User: The target is a Phytophthora pectinesterase: MSYAANQVTITQAKAQKDIPASIIKNRNDLTTMLLLKSDNVKVYNLNVANTAGNVGQAIAAKADGANMGFYACKFLGYQDTLYANKGPNLYAKSYISGAVDFVFGQYAKAWFESCDIVSVGKGCIAANGRDSPANPSEFVFNNARVSGTGGAGTAYLGRPWKPYSRVIWQNSGFSKVINPEGWQKWNGDNNVPNVYFKEYNNRGAGAITTKRVGFSGRLTKHVPITEILGANYKTQWWVDTRYL

The starting design is a 69-residue minibinder: MIDLEGLDVRINVIDINGKYKIPEENIKGKKEIEIYAVQVTENTFLVVIKYKDQVEIIQLTKEELEKLR

A model of the two together, with the target as the first chain:
Amino acid sequence: MSYAANQVTITQAKAQKDIPASIIKNRNDLTTMLLLKSDNVKVYNLNVANTAGNVGQAIAAKADGANMGFYACKFLGYQDTLYANKGPNLYAKSYISGAVDFVFGQYAKAWFESCDIVSVGKGCIAANGRDSPANPSEFVFNNARVSGTGGAGTAYLGRPWKPYSRVIWQNSGFSKVINPEGWQKWNGDNNVPNVYFKEYNNRGAGAITTKRVGFSGRLTKHVPITEILGANYKTQWWVDTRYL
Amino acid sequence: MIDLEGLDVRINVIDINGKYKIPEENIKGKKEIEIYAVQVTENTFLVVIKYKDQVEIIQLTKEELEKLR
């Protein structure tokens, strides 16, 4: 149940700047290596990469449907690596790397279980785009290991792409790569009163919360997986409990 | 690029050295099972299995793939 022995990589090197200017719709989708628009998908032991580099939005994988499970996968990129846009979806025992907004999406209930999250440059990991109270979107990172190559404080847990952005990091290990402030505003935008950025029971040098930004907070209990995947998640075809 | 018609899945396959071809598969699985396979190495296939509205994307050895036929 490990990505370490994966033998298949699908890859491309395509960023928004490589899309003809005459194409104005869905430009991000055109950069995407693995674009999944149906419901009810399982993916095992697949590495998915966009190798365009630090040149703008360049997506490795987009999960644009519900009831998906990704098990022992790698998602490799720089900006916008993993587009977790719909759900409920599960990403388990997987490796996710990037620098800028490398886990993002607008409408997903997404649970990230025991993932290795690797920052390769300055920027934010999560960019959740929940835009209203009625939007169910929520990213929960559980039992993650967060590290990076850019030195102390070069990475942030997230920033709010939209005013109701909702991201929780719990039961996770943070290296010193995580900036003591923990989180950023979206390009300095002070519209943060409805942002829900929370931490629970994290450990490591990057988990010290004494300097966290004021619009973030701590929980007194973990978010249960049933909040994201539903009460009957263990019986769902797309949920492989062997990876939980 | 692999275009898996009827699966609503798009996979952009970069041609490694120009030597990998999409194998033709005569799918003889149980009535509603569709199998699409791309050879990645001599013994490794990227396989898309569709059953009704469910899609599974896995890697299989040549021997494992033969067992699905």

How does it sit?

Reply: Structures and binding effects here are computed estimates, untested by experiment. Two binder strands pair with the target backbone: strand 1 along target Met33 and Leu35, and strand 5 along target Asn40, Lys42 and Tyr44. Binder Val40 and Leu46 rest against target Val8. Each variant builds on the best design so far, the parent.

User: Binder Asp53 hydrogen-bonds to target Asn40, and Gln54 bonds to and lies against target Trp237. Does binding survive D53S/Q54V intact?

Reply: No, it is predicted to weaken sharply, with no reliable pose. The shorter side chains may miss those partners, though neither change is isolated.

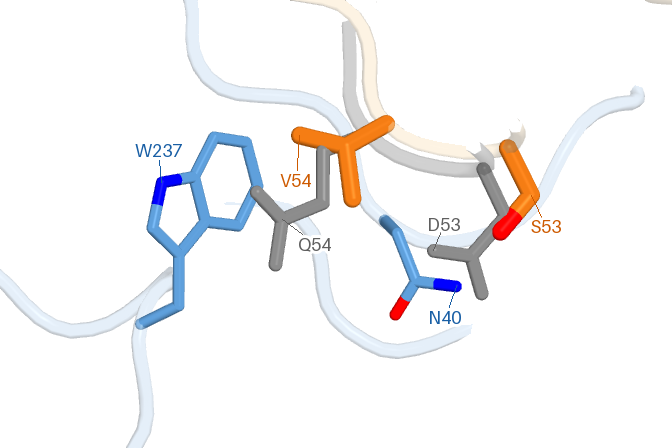
D53S/Q54V near target Asn40 and Trp237, with old side chains gray, new ones orange and target residues blue. The close-ups each come from a single predicted structure, whose polar contacts are dashed; the text counts only contacts that most of the models share.

User: Binder Pro23 has no steady contact, while Ile58 leans on target Tyr44. Would P23I/I58M disrupt binding?

Reply: No, it enhances predicted binding and becomes the parent. Ile23 also lacks a steady partner and Met58 only grazes target Tyr44, so the contacts don't explain the gain.

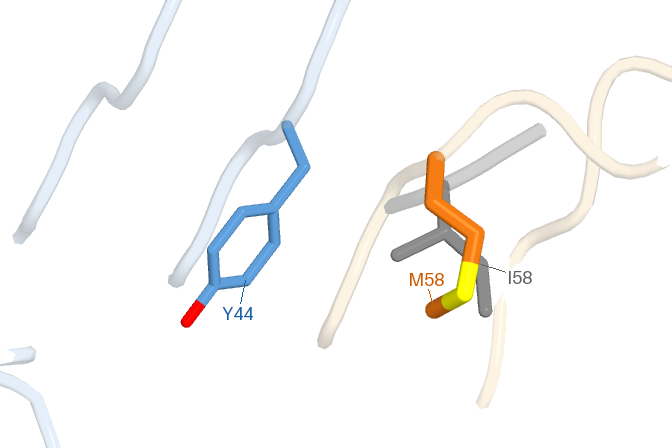
I58M beside target Tyr44.

User: Binder Asn12 contacts target Thr32 and Met33, Gln54 meets target Trp237, and Glu34 has no regular partner. Does N12E/E34P/Q54P improve or worsen binding?

Reply: It worsens predicted binding greatly, leaving no dependable pose. Proline lacks a backbone amide hydrogen, so the prolines may distort strand 3 and the loop before strand 5.

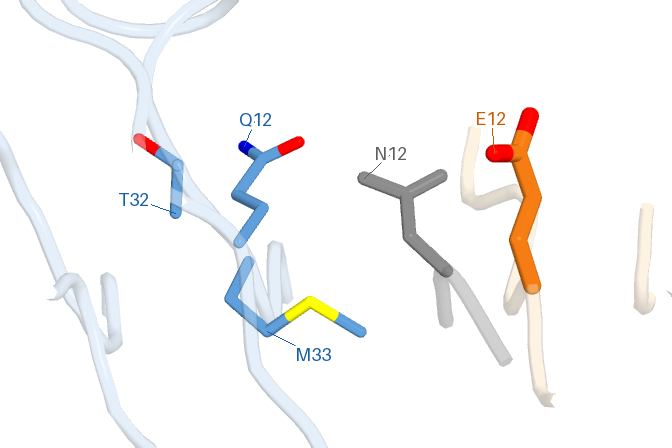
N12E overlaid on the parent's pose, near target Gln12, Thr32 and Met33.

User: Binder Ile11 rests on target Ile10, and Met58 brushes target Tyr44. Report the expected outcome of I11Y/M58F.

Reply: Likely much impaired relative to the parent. No convincing pose emerges, perhaps because the aromatic rings crowd the pairing strands.

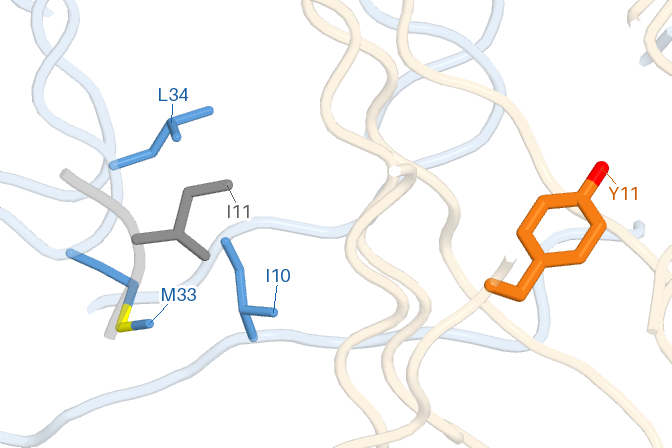
I11Y overlaid on the parent's pose, near target Ile10, Met33 and Leu34.

User: Binder Asp53 bonds to target Asn40, and Glu56 lies against target Lys42. Does binding survive D53N/E56Q?

Reply: Yes, it is predicted to be about the same, so the parent stays. Asn53 skims target Asp39 and Asn40, while Gln56 contacts target Lys42 and Tyr44. Neither negative charge seems essential.

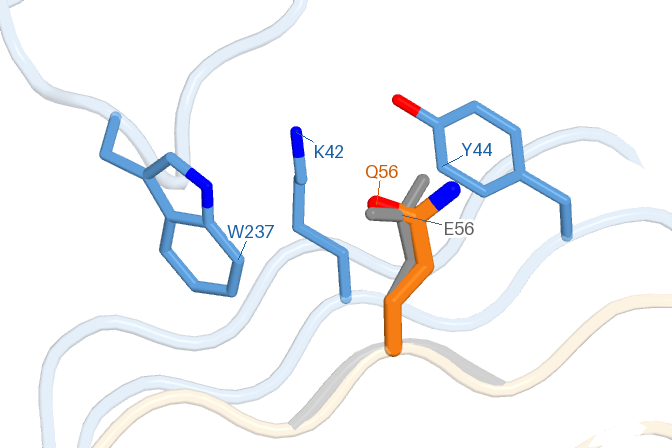
E56Q beside target Lys42, Tyr44 and Trp237.

User: Binder Ile14 grazes target Thr11, and Leu46 covers target Val8. Would I14V/L46K disrupt binding?

Reply: Yes, modelled binding is badly disrupted and the pose becomes uncertain. Placing lysine's charge against a hydrophobic patch is a plausible cause, though Val14 may contribute.

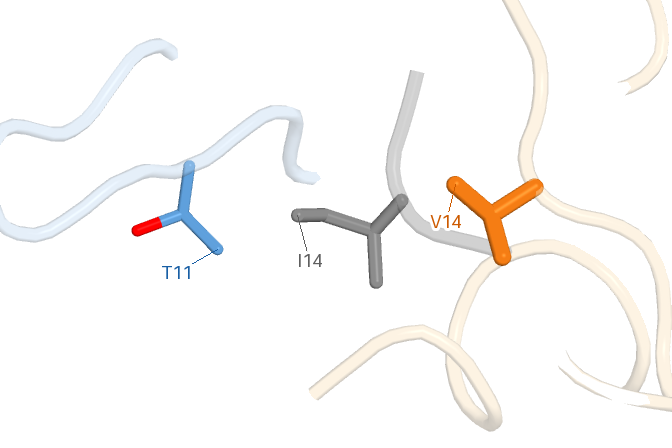
I14V overlaid on the parent's pose, near target Thr11.

User: Binder Leu46 and Glu56 touch target Val8 and Lys42 respectively, and Gln59 hydrogen-bonds to the backbone of target Gln7 and Val8. Is L46A/E56R/Q59M better or worse?

Reply: Far worse in the prediction, with no trustworthy pose. Alanine offers less hydrophobic surface, arginine may repel target Lys42, and methionine cannot replace glutamine's hydrogen bonds. Any of these could matter.

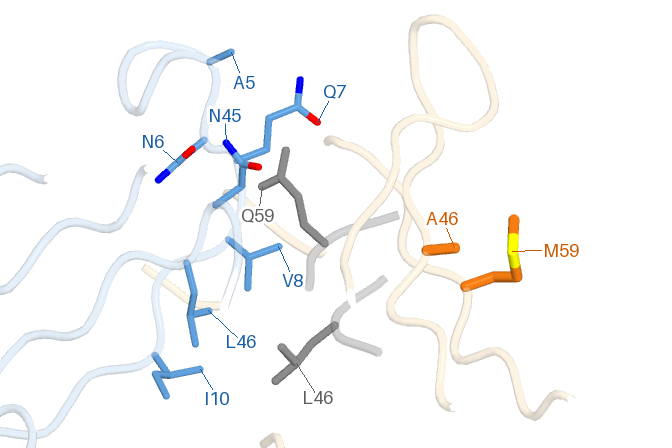
L46A and Q59M overlaid on the parent's pose, near target Gln7, Val8, Asn45 and Leu46.

User: Binder Leu7 brushes target Ser38, and Asp8 touches and backbone-pairs with target Lys37. What is expected of L7Y/D8G?

Reply: Likely comparable binding, so it is not kept. Both new residues bond through their backbones to target Ser38, and Gly8 still pairs with target Lys37. That may offset binder Gln59's lost packing against target Asn6 and Gln7.

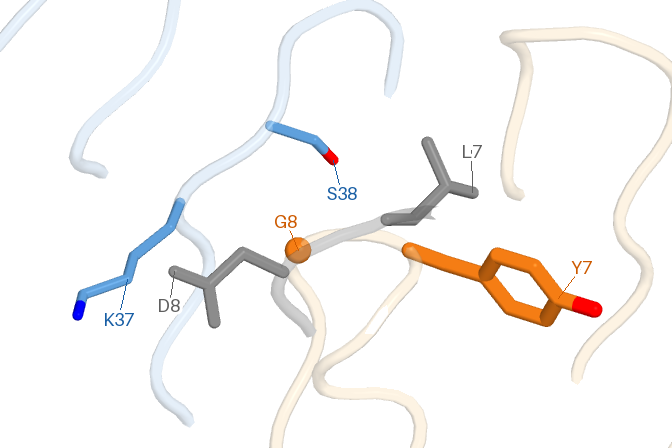
L7Y/D8G beside target Lys37 and Ser38.

User: Binder Arg10 pairs with and lies against target Leu35, and bonds to target Asp29's backbone. Met58 skims target Tyr44. Does binding survive R10Y/M58Y intact?

Reply: No, it is predicted to weaken greatly. Tyr10 keeps the contacts with target Leu35 and Tyr58 settles against target Tyr44, but the Asp29 bond disappears, and binder Leu46 trades target Val8 for target Leu46. The rings may shift how the sheet sits.

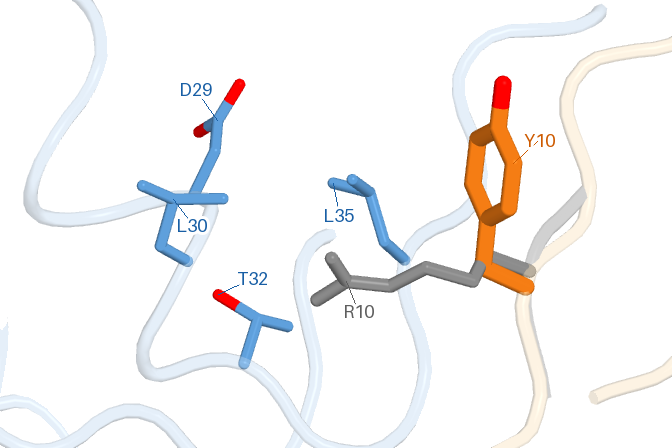
R10Y near target Asp29, Leu30, Thr32 and Leu35.

User: Binder Asp8 pairs with target Lys37, Lys50 has no steady contact, and Gln54 bonds to target Trp237. Would D8I/K50F/Q54K disrupt binding?

Reply: No, computed binding improves, making this the parent. Ile8 pairs with target Lys37 and Ser38, Lys54 lies against target Asn40 and Trp237, and Phe50 finds no lasting partner. Binder Leu4 gains target Asn26 and Asp29, and Val13 gains target Ile10, although Asp53 loses its side-chain bond to target Asn40. Broader packing may explain the gain, but no single change can be credited.

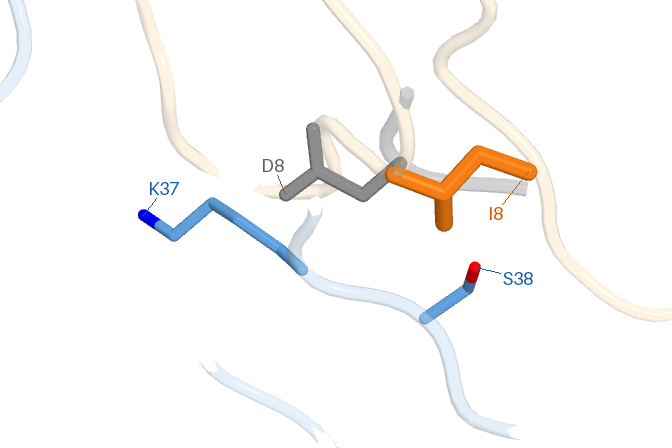
D8I beside target Lys37 and Ser38.

User: Binder Arg10 pairs with target Leu35, and Lys54 touches target Asn40 and Trp237. Can you tell me whether R10V/K54W improves or worsens binding?

Reply: It worsens predicted binding severely. Trp54 keeps both neighbours, but Val10 hardly reaches the target, and binder Ile8 and Asn12 lose hydrogen bonds. Strand 1 seems to peel away.

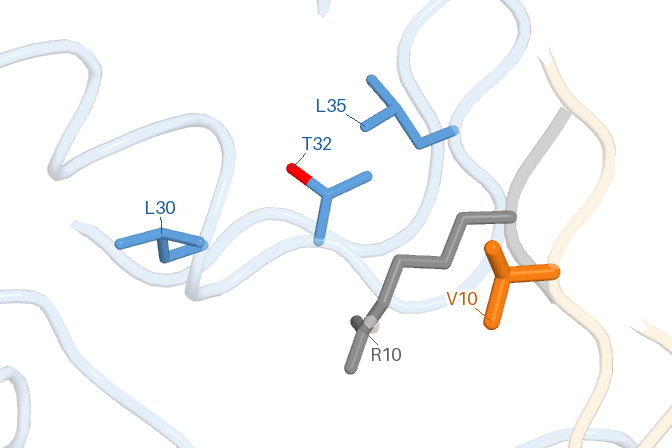
R10V near target Leu30, Thr32 and Leu35.

User: Binder Leu4 nestles against target Asn26, Asp29 and Leu30, and Tyr20 bonds to target Gln12. Report the expected outcome of L4K/Y20L.

Reply: Likely comparable to the parent, which stays. Neither new residue holds a contact, and binder Asn12 loses its bond to target Thr32. New bonds from binder Arg10 to the backbone of target Asp29 and Thr32 may compensate.

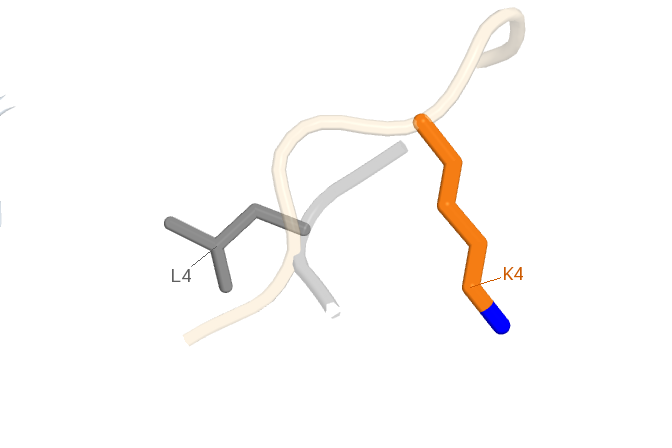
L4K with the parent overlaid on the new pose and no target residue near enough to draw.

User: Binder Ile8 pairs with target Lys37 and Ser38, while Glu56 touches target Trp237 and forms a salt bridge with target Lys42. Does binding survive I8S/E56N?

Reply: Yes, it is predicted to stay intact, without displacing the parent. Ser8 keeps both backbone bonds, while Asn56 only brushes target Lys42. The salt bridge seems dispensable, perhaps helped by binder Asp53 bonding to target Asn40 again.

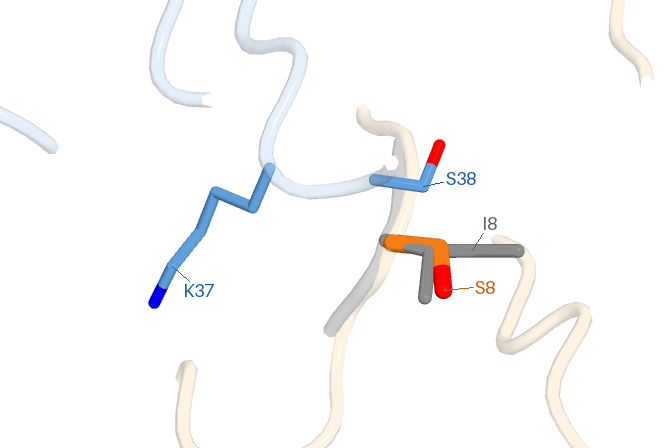
I8S beside target Lys37 and Ser38.

User: Binder Ile8 has that same pairing, and Val13 rests on target Ile10. Would I8T/V13W disrupt binding?

Reply: Yes, predicted binding weakens. Trp13 still meets target Ile10, but Thr8 pairs only with target Lys37, and binder Leu4 and Asn12 lose contacts. Since position 8 tolerates varied residues, tryptophan's bulk is the likelier cause.

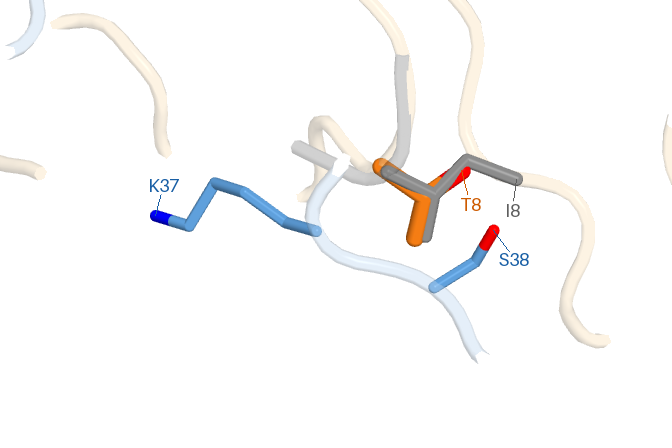
I8T beside target Lys37 and Ser38.

User: Binder Leu7 grazes target Leu35 and Lys37, and Ile27 has no stable contact. Does L7D/I27L help or hurt?

Reply: It helps predicted binding and is carried forward. Asp7 and Leu27 both settle against target Ser38, which binder Ile8 releases. The two loops may fit around this serine better, though their contributions cannot be separated.

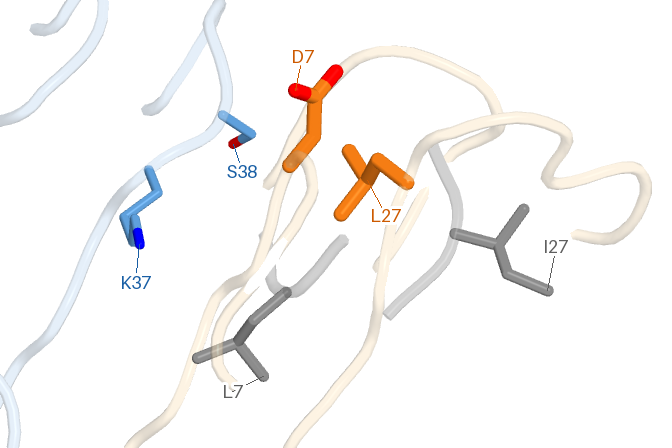
L7D/I27L near target Lys37 and Ser38, with the parent overlaid on the new pose.

User: Binder Leu46 covers target Val8, Lys54 meets target Asn40 and Trp237, and Gln59 bonds to the backbone of target Ala5, Gln7 and Val8. What is expected of L46E/K54I/Q59D?

Reply: Likely far weaker binding than the parent's, with no reliable pose. Glutamate may bury a charge against target Val8, and aspartate is shorter than glutamine and lacks its hydrogen-bond donor. Ile54 could also contribute.

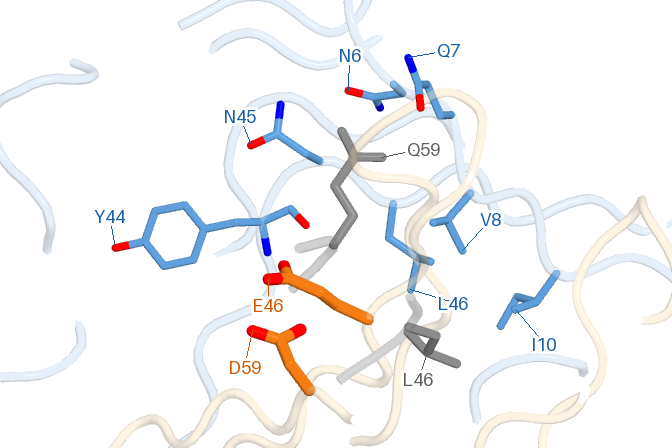
L46E and Q59D overlaid on the parent's pose, near target Asn6, Gln7, Val8 and Asn45.

User: Binder Ile8 pairs with target Lys37, and Asn12 bonds to the backbone of target Thr32 and Met33. Does binding survive I8D/N12E intact?

Reply: No, it is predicted to weaken. Asp8 engages target Ser38 as binder Asp7 lets go. Glu12 still pairs with target Met33 and gains a salt bridge to target Lys14, but loses the Thr32 bond. The new charge pair apparently does not repay those losses.

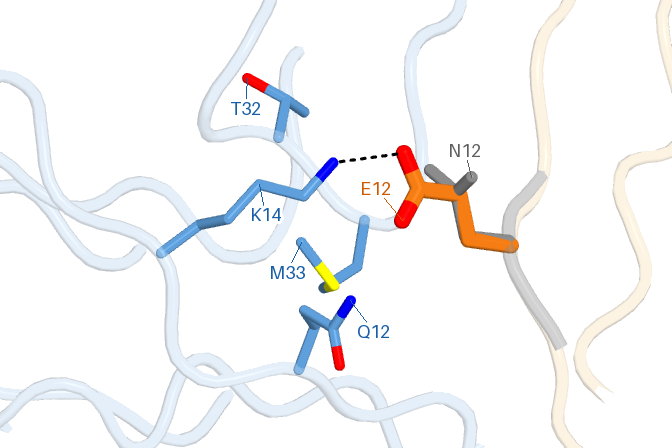
N12E near target Gln12, Lys14, Thr32 and Met33.

User: Which design comes out best overall?

Reply: The one carrying L7D/D8I/P23I/I27L/K50F/Q54K/I58M, predicted to bind far better than the start, with a confidently modelled interface: MIDLEGDIVRINVIDINGKYKIIEENLKGKKEIEIYAVQVTENTFLVVIFYKDKVEIMQLTKEELEKLR

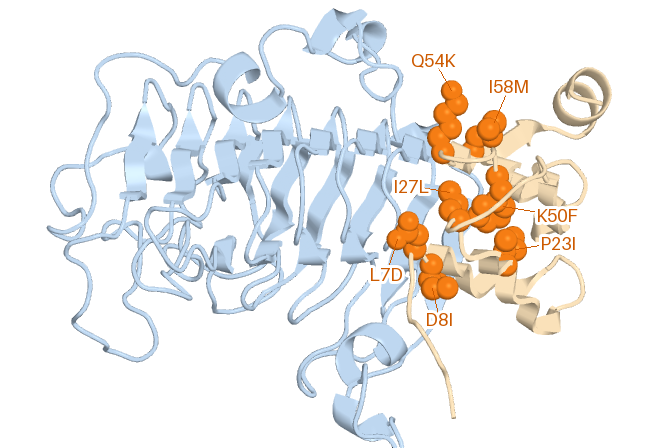
The whole final complex, with the target pale blue, the binder pale orange and side chains that differ from the start as orange spheres.

User: What does this target want from a binder?

Reply: The predictions favor backbone pairing on two sides: binder residues 8, 10 and 12 with target Lys37, Leu35 and Met33, and binder Val55 and Ile57 with target Asn40, Lys42 and Tyr44. Moderate aliphatic side chains at binder 9, 11, 13, 40 and 46 cover target Leu36, Leu34, Ile10 and Val8.

They also favor keeping binder Arg10, the amides of Asn12 and Gln59 for bonding to target backbone, and a long, flexible polar residue at 54 beside target Trp237. Binder Asp7 and Leu27 together suit target Ser38, while binder positions 8 and 56 allow some variety.

Variants with charge at binder 46, aromatics at 10, 11, 13 or 58, or proline or beta-branched residues at 54 all fare worse in the predictions. Those changes always come with others, so the case for avoiding each is an inference.